Client: The target is a flagellar FlbD family protein from a Bacillota bacterium, or possibly one domain of it. Its sequence is: MIKVHRLDGKDFYLNANLIETVEAVPDTLITLTTGRRLFVQETVSEVVGLATGFFAKVANHEWIGREP

The starting design, a minibinder, is: SRRRRIRRVLRAFRRFFRAIAAGRRRFRGRPEEKGIARDILRPYLRALRAAGASDSEIERTAREGARDIAQEFPGLSRAEIERQGREVVREVLQ

In silico complex, binder last:
Amino acid sequence: MIKVHRLDGKDFYLNANLIETVEAVPDTLITLTTGRRLFVQETVSEVVGLATGFFAKVANHEWIGREP
Amino acid sequence: SRRRRIRRVLRAFRRFFRAIAAGRRRFRGRPEEKGIARDILRPYLRALRAAGASDSEIERTAREGARDIAQEFPGLSRAEIERQGREVVREVLQ
Repeated sequence: MIKVHRLDGKDFYLNANLIETVEAVPDTLITLTTGRRLFVQETVSEVVGLATGFFAKVANHEWIGREP
Repeated sequence: SRRRRIRRVLRAFRRFFRAIAAGRRRFRGRPEEKGIARDILRPYLRALRAAGASDSEIERTAREGARDIAQEFPGLSRAEIERQGREVVREVLQ
């Protein structure tokens, strides 16, 4: 799960594996493979960094639960 | 083991680019968002460092990743992508 922030500032947790597209329009719009769409405060680059951080962490099981 | 952890991270890195090449994922930032190469590379290179990869292996992976990014994000110049790769290497090896 990665944590993003809706435009109103509320936390939202999503499974990065479900991310299909992330586009600036002009706010960042995440479209999931389920068809769900949400606007977030993060930039496209920031969402990409969160997603790759999740994928890298999963690949390295020994780092599960590593603190920020 | 260290070698196994390194291989798992490298495999995840390659899978990320395969998904983009296959059209299963797409990322499109604003023109002023210039840091996407850093944001892609940083988590993987940090994970390689944590897994015990050598400086040489981190540098090589950054170069390979820059090549893959240039291929899959044609709106970014190769020189800028390579510059970002060198920046991340510098950060990780600090």

Where does it sit?

Consultant: Along the target's strand from Glu20 to Ala24 and the helical surface from Val44 to Trp63. All structures and binding outcomes here come from computation, with nothing measured.

Client: The binder's Tyr44 rests on the target's Thr52 and Ala56. Should I expect Tyr44 to Phe to leave binding intact, or change it?

Consultant: Leave it intact, by prediction. Phe keeps both contacts and adds target Phe55, so the hydroxyl seems dispensable. The start remains the working design.

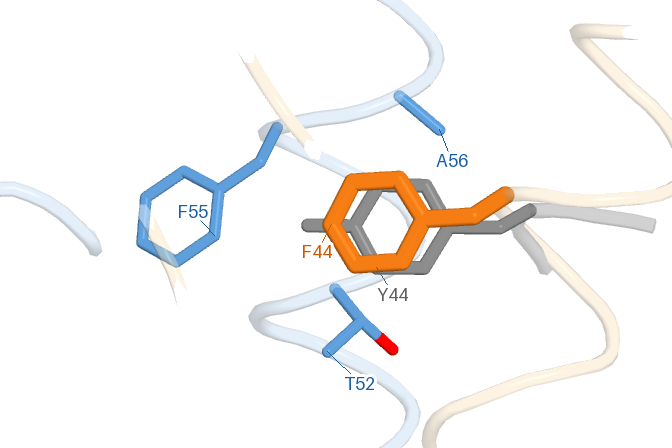
Tyr44 to Phe beside Thr52, Phe55 and Ala56, with the old side chain gray, the new one orange and target residues blue. Here and below, any dashes link polar atoms that lie close in one sampled model; the text counts only contacts that most of the models share.

Client: Take Arg25 to His, Gly29 to Ile, Arg30 to His and Pro43 to Leu. On the target, Arg25 hydrogen-bonds to the Ala16 and Ile19 backbone and touches Phe55, Gly29 grazes Ala24 and Val44, Arg30 meets Ala24 and Pro26, and Pro43 covers Thr52 and Gly53. Is this variant going to bind worse?

Consultant: Yes, far worse in the prediction. No reliable placement emerges, and no single edit can be blamed.

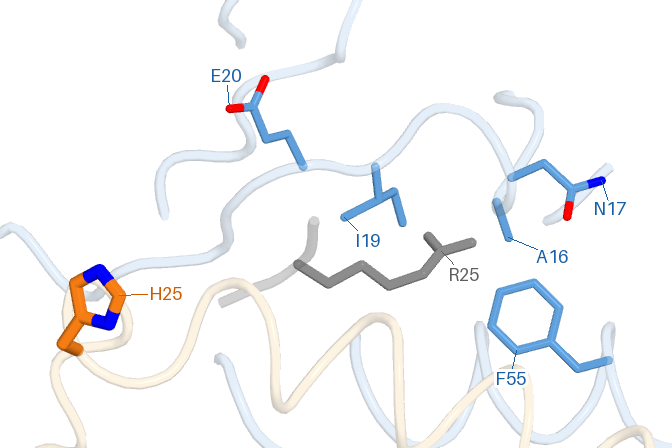
Arg25 to His, overlaid on the earlier pose, near target Ala16, Ile19 and Phe55.

Client: The binder's Phe16 lies against target Thr52 and Phe55. Would Phe16 to Gln, with Arg25 to Asp, Gly29 to Leu and Tyr44 to Ala, hurt how it sticks?

Consultant: Yes, it's predicted to hurt badly, leaving the docking uncertain. Losing both rings may strip away hydrophobic packing, though the loop edits could also matter.

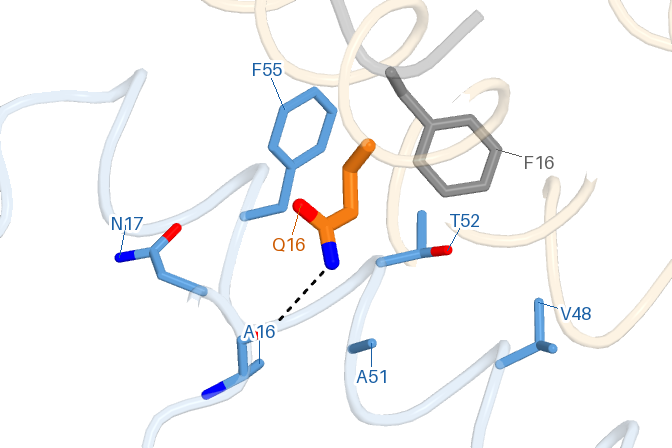
Phe16 to Gln near target Thr52 and Phe55.

Client: The binder's Phe27 touches target Val22 and Val48, Arg28 pairs backbones with target Val22 and Ala24, and Ile36 meets target Val48. Would Phe27 to His, Arg28 to Leu, Ile36 to Thr and Tyr44 to Trp improve our hit?

Consultant: No, a large predicted setback, without a dependable pose. More polar groups against the valines are one possible cause.

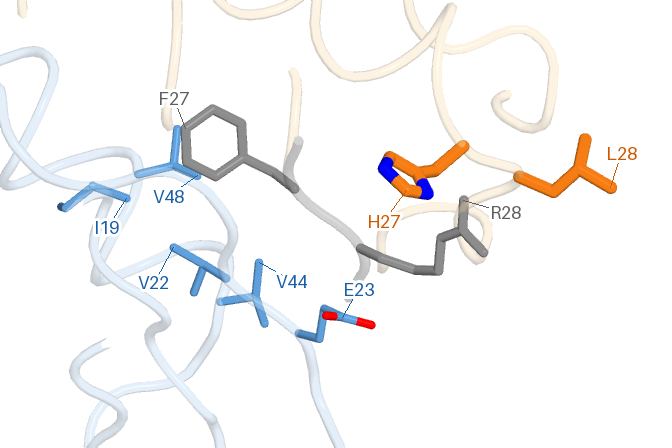
Phe27 to His and Arg28 to Leu, overlaid on the earlier pose, near target Val22, Glu23 and Val48.

Client: Is Phe16 to Trp alone, at that Thr52 and Phe55 contact, predicted to bind more strongly?

Consultant: No, it appears to bind much more weakly, and its position becomes unclear. The larger ring probably fits poorly.

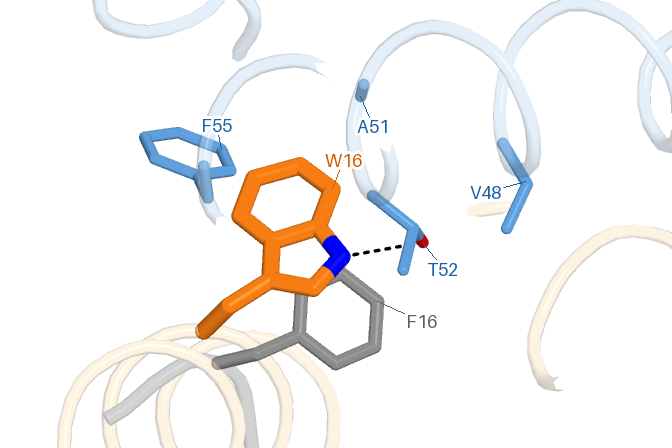
Phe16 to Trp near target Thr52 and Phe55.

Client: The binder's Val9 touches target Asn60, and Glu33 hydrogen-bonds to the target's Val44 and Ser45 backbone. Is complex formation favoured or disfavoured by Val9 to Tyr, Phe16 to Ile, Arg30 to His and Glu33 to Leu?

Consultant: Strongly disfavoured, as modelled, with no convincing complex. Leu cannot make Glu33's side-chain hydrogen bonds, but that is only one suspect.

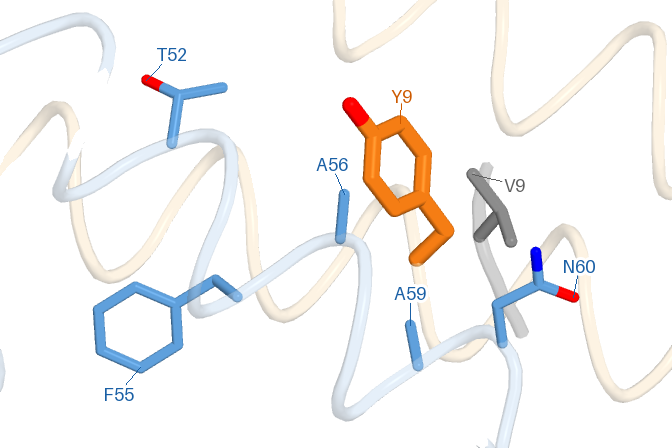
Val9 to Tyr near target Ala59 and Asn60.

Client: The binder's Arg26 pairs backbones with target Glu20 and Val22. Should I expect Arg26 to Leu to change binding?

Consultant: Yes, much for the worse, and the predicted pose is unreliable. Leu could make the same backbone bonds, so the side chain seems to matter, perhaps through positive charge near target Glu20.

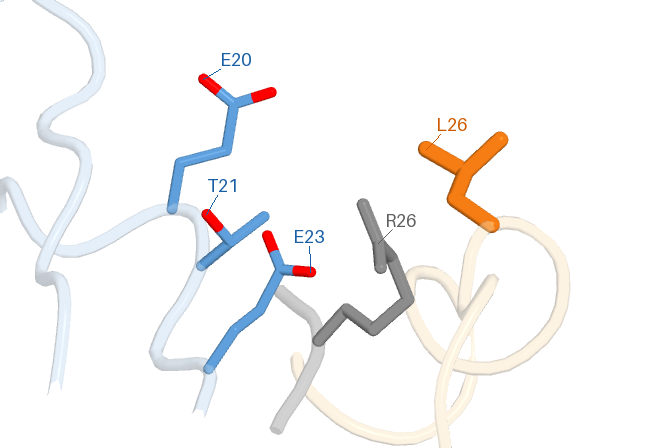
Arg26 to Leu, overlaid on the earlier pose, near target Glu20, Thr21 and Glu23.

Client: The binder's Ile40 leans on target Val48. With Phe16 to Ile, Glu33 to Asp, Ile40 to Val and Pro43 to Tyr, is binding going to be worse?

Consultant: Yes, far worse by prediction, with no settled arrangement. Shortened side chains may fall short, or Tyr may crowd the target helix.

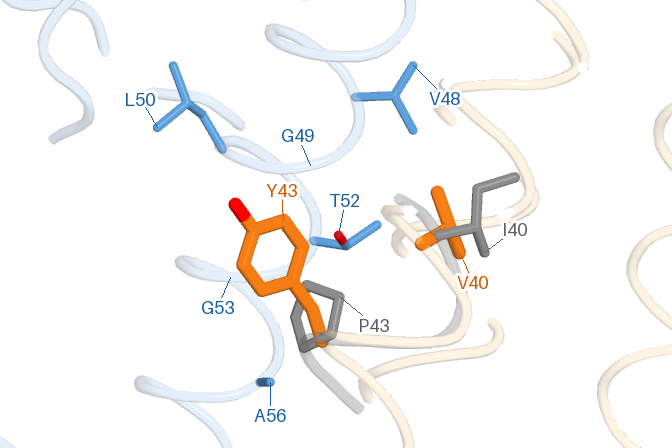
Pro43 to Tyr and Ile40 to Val, overlaid on the earlier pose, near target Val48, Thr52 and Gly53.

Client: The binder's Arg5 only brushes target Asn60. Would Arg5 to Lys hurt?

Consultant: Yes, it's predicted to hurt greatly. Lys makes no lasting contact, while binder Arg28 gains a salt bridge to target Glu23. These contacts don't explain the drop.

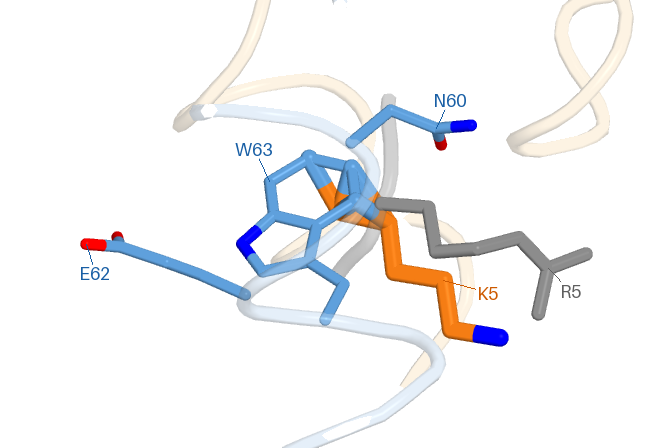
Arg5 to Lys near target Asn60, Glu62 and Trp63.

Client: Would Phe16 to Leu, again facing target Thr52 and Phe55, be an improvement?

Consultant: No, a major predicted setback, with no trustworthy placement. Since Trp also fares badly, this spot seems to need Phe's shape as well as its hydrophobicity.

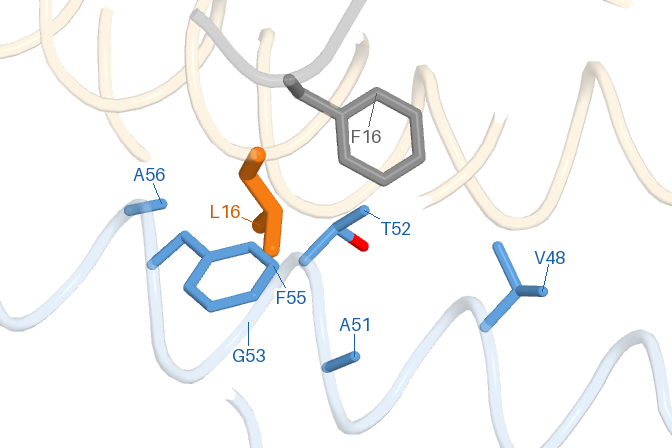
Phe16 to Leu, overlaid on the earlier pose, near target Thr52 and Phe55.

Client: The binder's Asp39 touches target Ser45 and makes a backbone hydrogen bond to Thr52. Is Asp39 to Asn predicted to bind more strongly?

Consultant: Yes, it appears to, and this becomes the working design. Asn keeps the Thr52 bond, hydrogen-bonds to Ser45's side chain and backbone, and touches target Gly49. Binder Glu33 adds a bond to target Thr43, and the Arg28 salt bridge appears. The amide can donate hydrogen bonds, unlike a carboxylate, and may avoid repulsion from target Glu46.

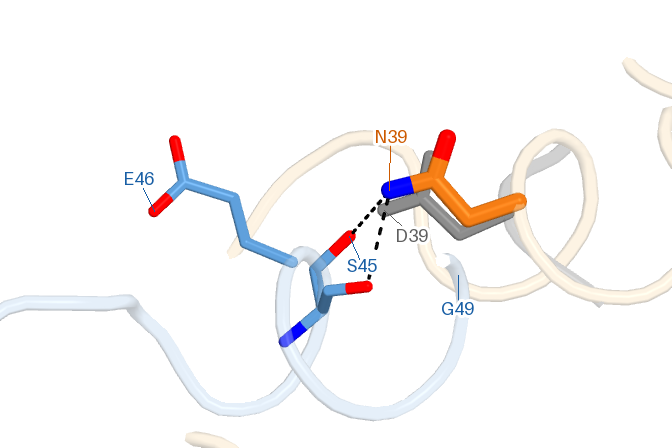
Asp39 to Asn near target Ser45, Glu46 and Gly49.

Client: The binder's Arg8 hydrogen-bonds to target Ala59's backbone, and Ala51 grazes target Asn60. Is the complex favoured by Arg8 to Trp, Phe27 to Ala, Arg28 to Leu and Ala51 to Tyr?

Consultant: Heavily disfavoured in the prediction, which finds no clear pose. Losing Phe27's ring or Arg28's salt bridge could each contribute.

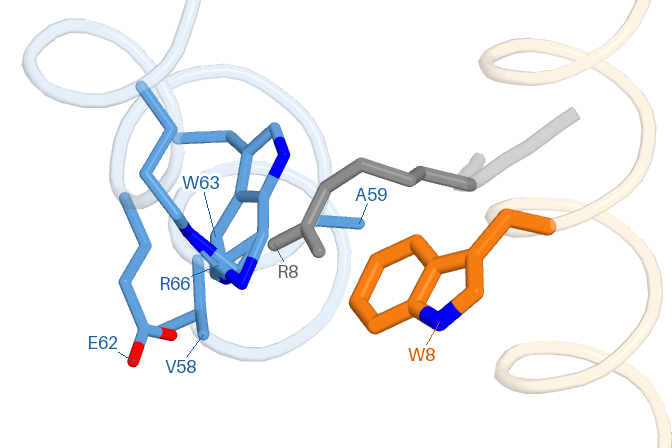
Arg8 to Trp, overlaid on the earlier pose, near target Ala59 and Trp63.

Client: The binder's Ile20 and Ala22 make no steady target contact, Arg25 still bonds to the target backbone, and Tyr44 now touches target Phe55 too. Should I expect Ile20 to Leu, Ala22 to Thr, Arg25 to Leu and Tyr44 to Phe to change binding?

Consultant: Yes, for the better by prediction, and all four enter the working design. Leu25 trades Arg's contacts for packing on target Ile19, Phe44 keeps Tyr's partners, and Leu20 and Thr22 stay off the interface. Binder Arg26 gains a hydrogen bond to target Thr21 and Phe27 reaches target Val44, while Ile36 loses a backbone bond to Ser45. Hydrophobic contact at Ile19 may help, but the credit is shared.

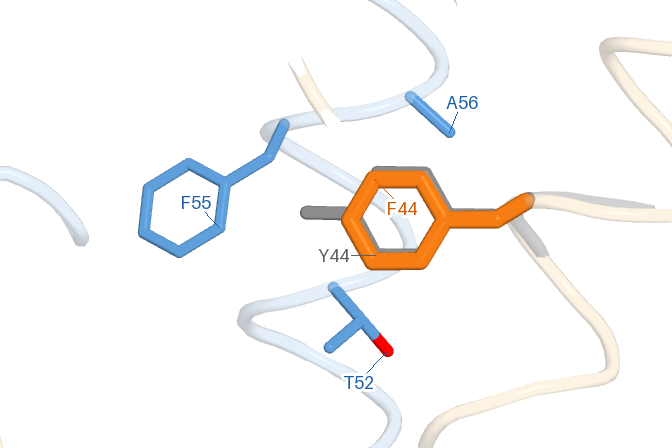
Tyr44 to Phe near target Thr52, Phe55 and Ala56.

Client: The binder's Val9 now skims target Ala59 and Asn60, and Ala12 skims Phe55 and Ala59. Is Val9 to Leu, Ala12 to Gln, Leu25 to Ile and Asn39 to Asp going to bind worse?

Consultant: Yes, far worse as computed, with the docking in doubt. Reversing the helpful Asn39 edit plausibly contributes, though it isn't isolated here.

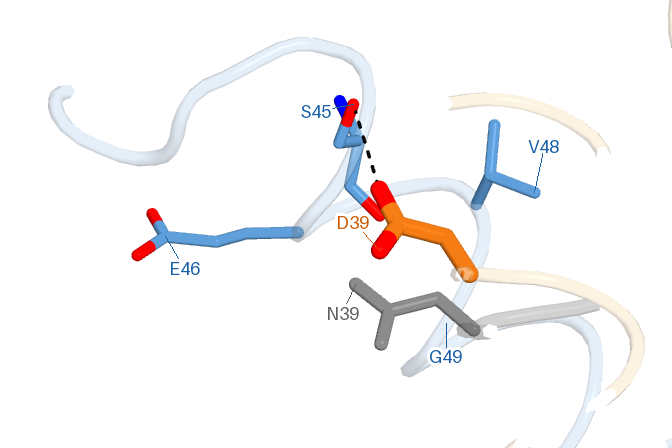
Asn39 to Asp near target Ser45, Glu46 and Gly49.

Client: The binder's Arg28 pairs with the target strand and salt-bridges to its Glu23. Would Arg28 to Lys hurt?

Consultant: No, likely no real effect. Lys keeps the backbone bonds and Glu23 packing without the salt bridge, suggesting that bridge is optional. Arg stays.

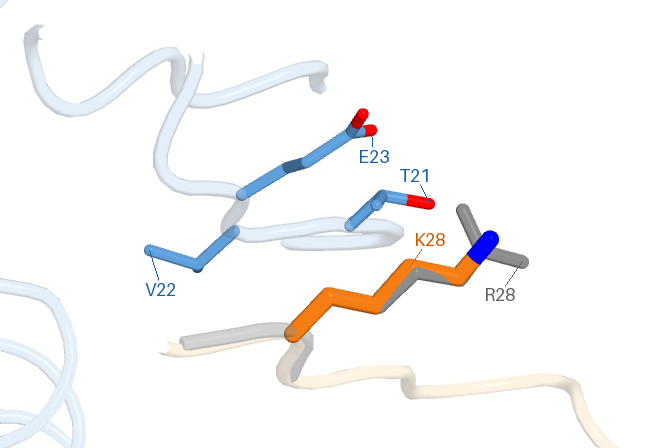
Arg28 to Lys near target Val22 and Glu23.

Client: The binder's Phe44 covers target Thr52, Phe55 and Ala56. Would Phe44 to Ile improve our hit?

Consultant: No, a predicted setback. Ile only grazes Thr52 and Ala56 and misses Phe55, although binder Ile40 picks up Thr52. A ring apparently spans this patch better.

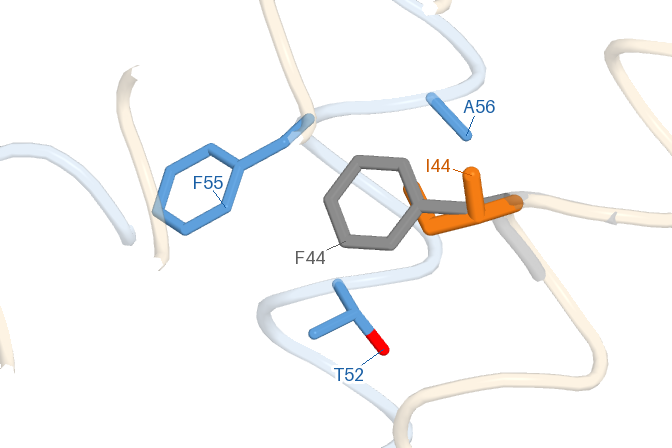
Phe44 to Ile near target Thr52, Phe55 and Ala56.

Client: The binder's Arg4 and Arg5 have no steady partners, Arg8 now rests on target Trp63, and Arg30 holds target Ala24 and Pro26. Is Arg4 to Asp, Arg5 to Lys, Arg8 to His and Arg30 to Asp predicted to bind more strongly?

Consultant: No, it appears weaker. On the target, Lys5 touches Trp63 and His8 touches Ala59 and Trp63, but Asp4 touches nothing, and Asp30 loses Pro26 and only brushes Ala24. That loss, or reduced positive charge near acidic target residues, may be responsible.

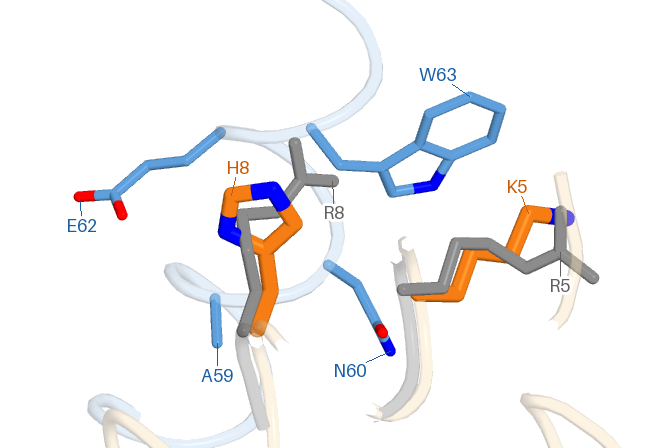
Arg8 to His and Arg5 to Lys near target Ala59 and Trp63.

Client: Which design comes out best?

Consultant: The one carrying Ile20 to Leu, Ala22 to Thr, Arg25 to Leu, Asp39 to Asn and Tyr44 to Phe. It is predicted to bind far better than the start, with a confidently modelled interface: SRRRRIRRVLRAFRRFFRALATGRLRFRGRPEEKGIARNILRPFLRALRAAGASDSEIERTAREGARDIAQEFPGLSRAEIERQGREVVREVLQ

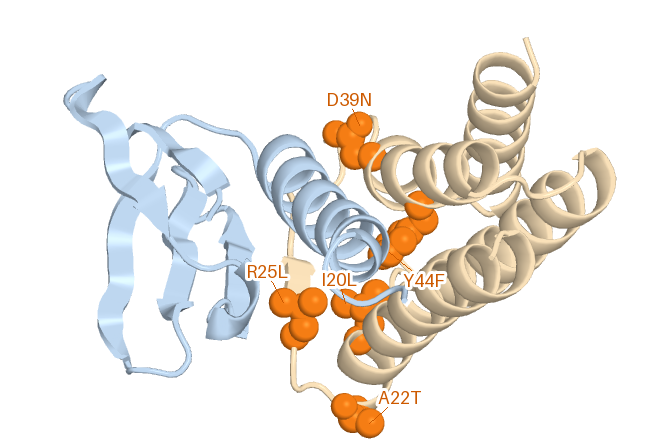
The final complex, with the target pale blue, the binder pale orange and changed side chains as orange spheres.

Client: What does this target want from a binder?

Consultant: The predictions favour a strand at binder positions 26 to 28 paired with target Glu20 to Ala24, with Arg at 26, Phe at 27 against the valines, and Arg or Lys at 28. They favour Phe at 16 and Phe or Tyr at 44 over target Thr52 and Phe55, and Asn at 39 beside target Ser45. Leu25, Arg30, Glu33, Ile40 and Pro43 also support the binder's interface, though none is tested alone.

They argue against Trp or Leu at 16, Leu at 26, Asp at 39, Ile at 44 and, for unclear reasons, Lys at 5.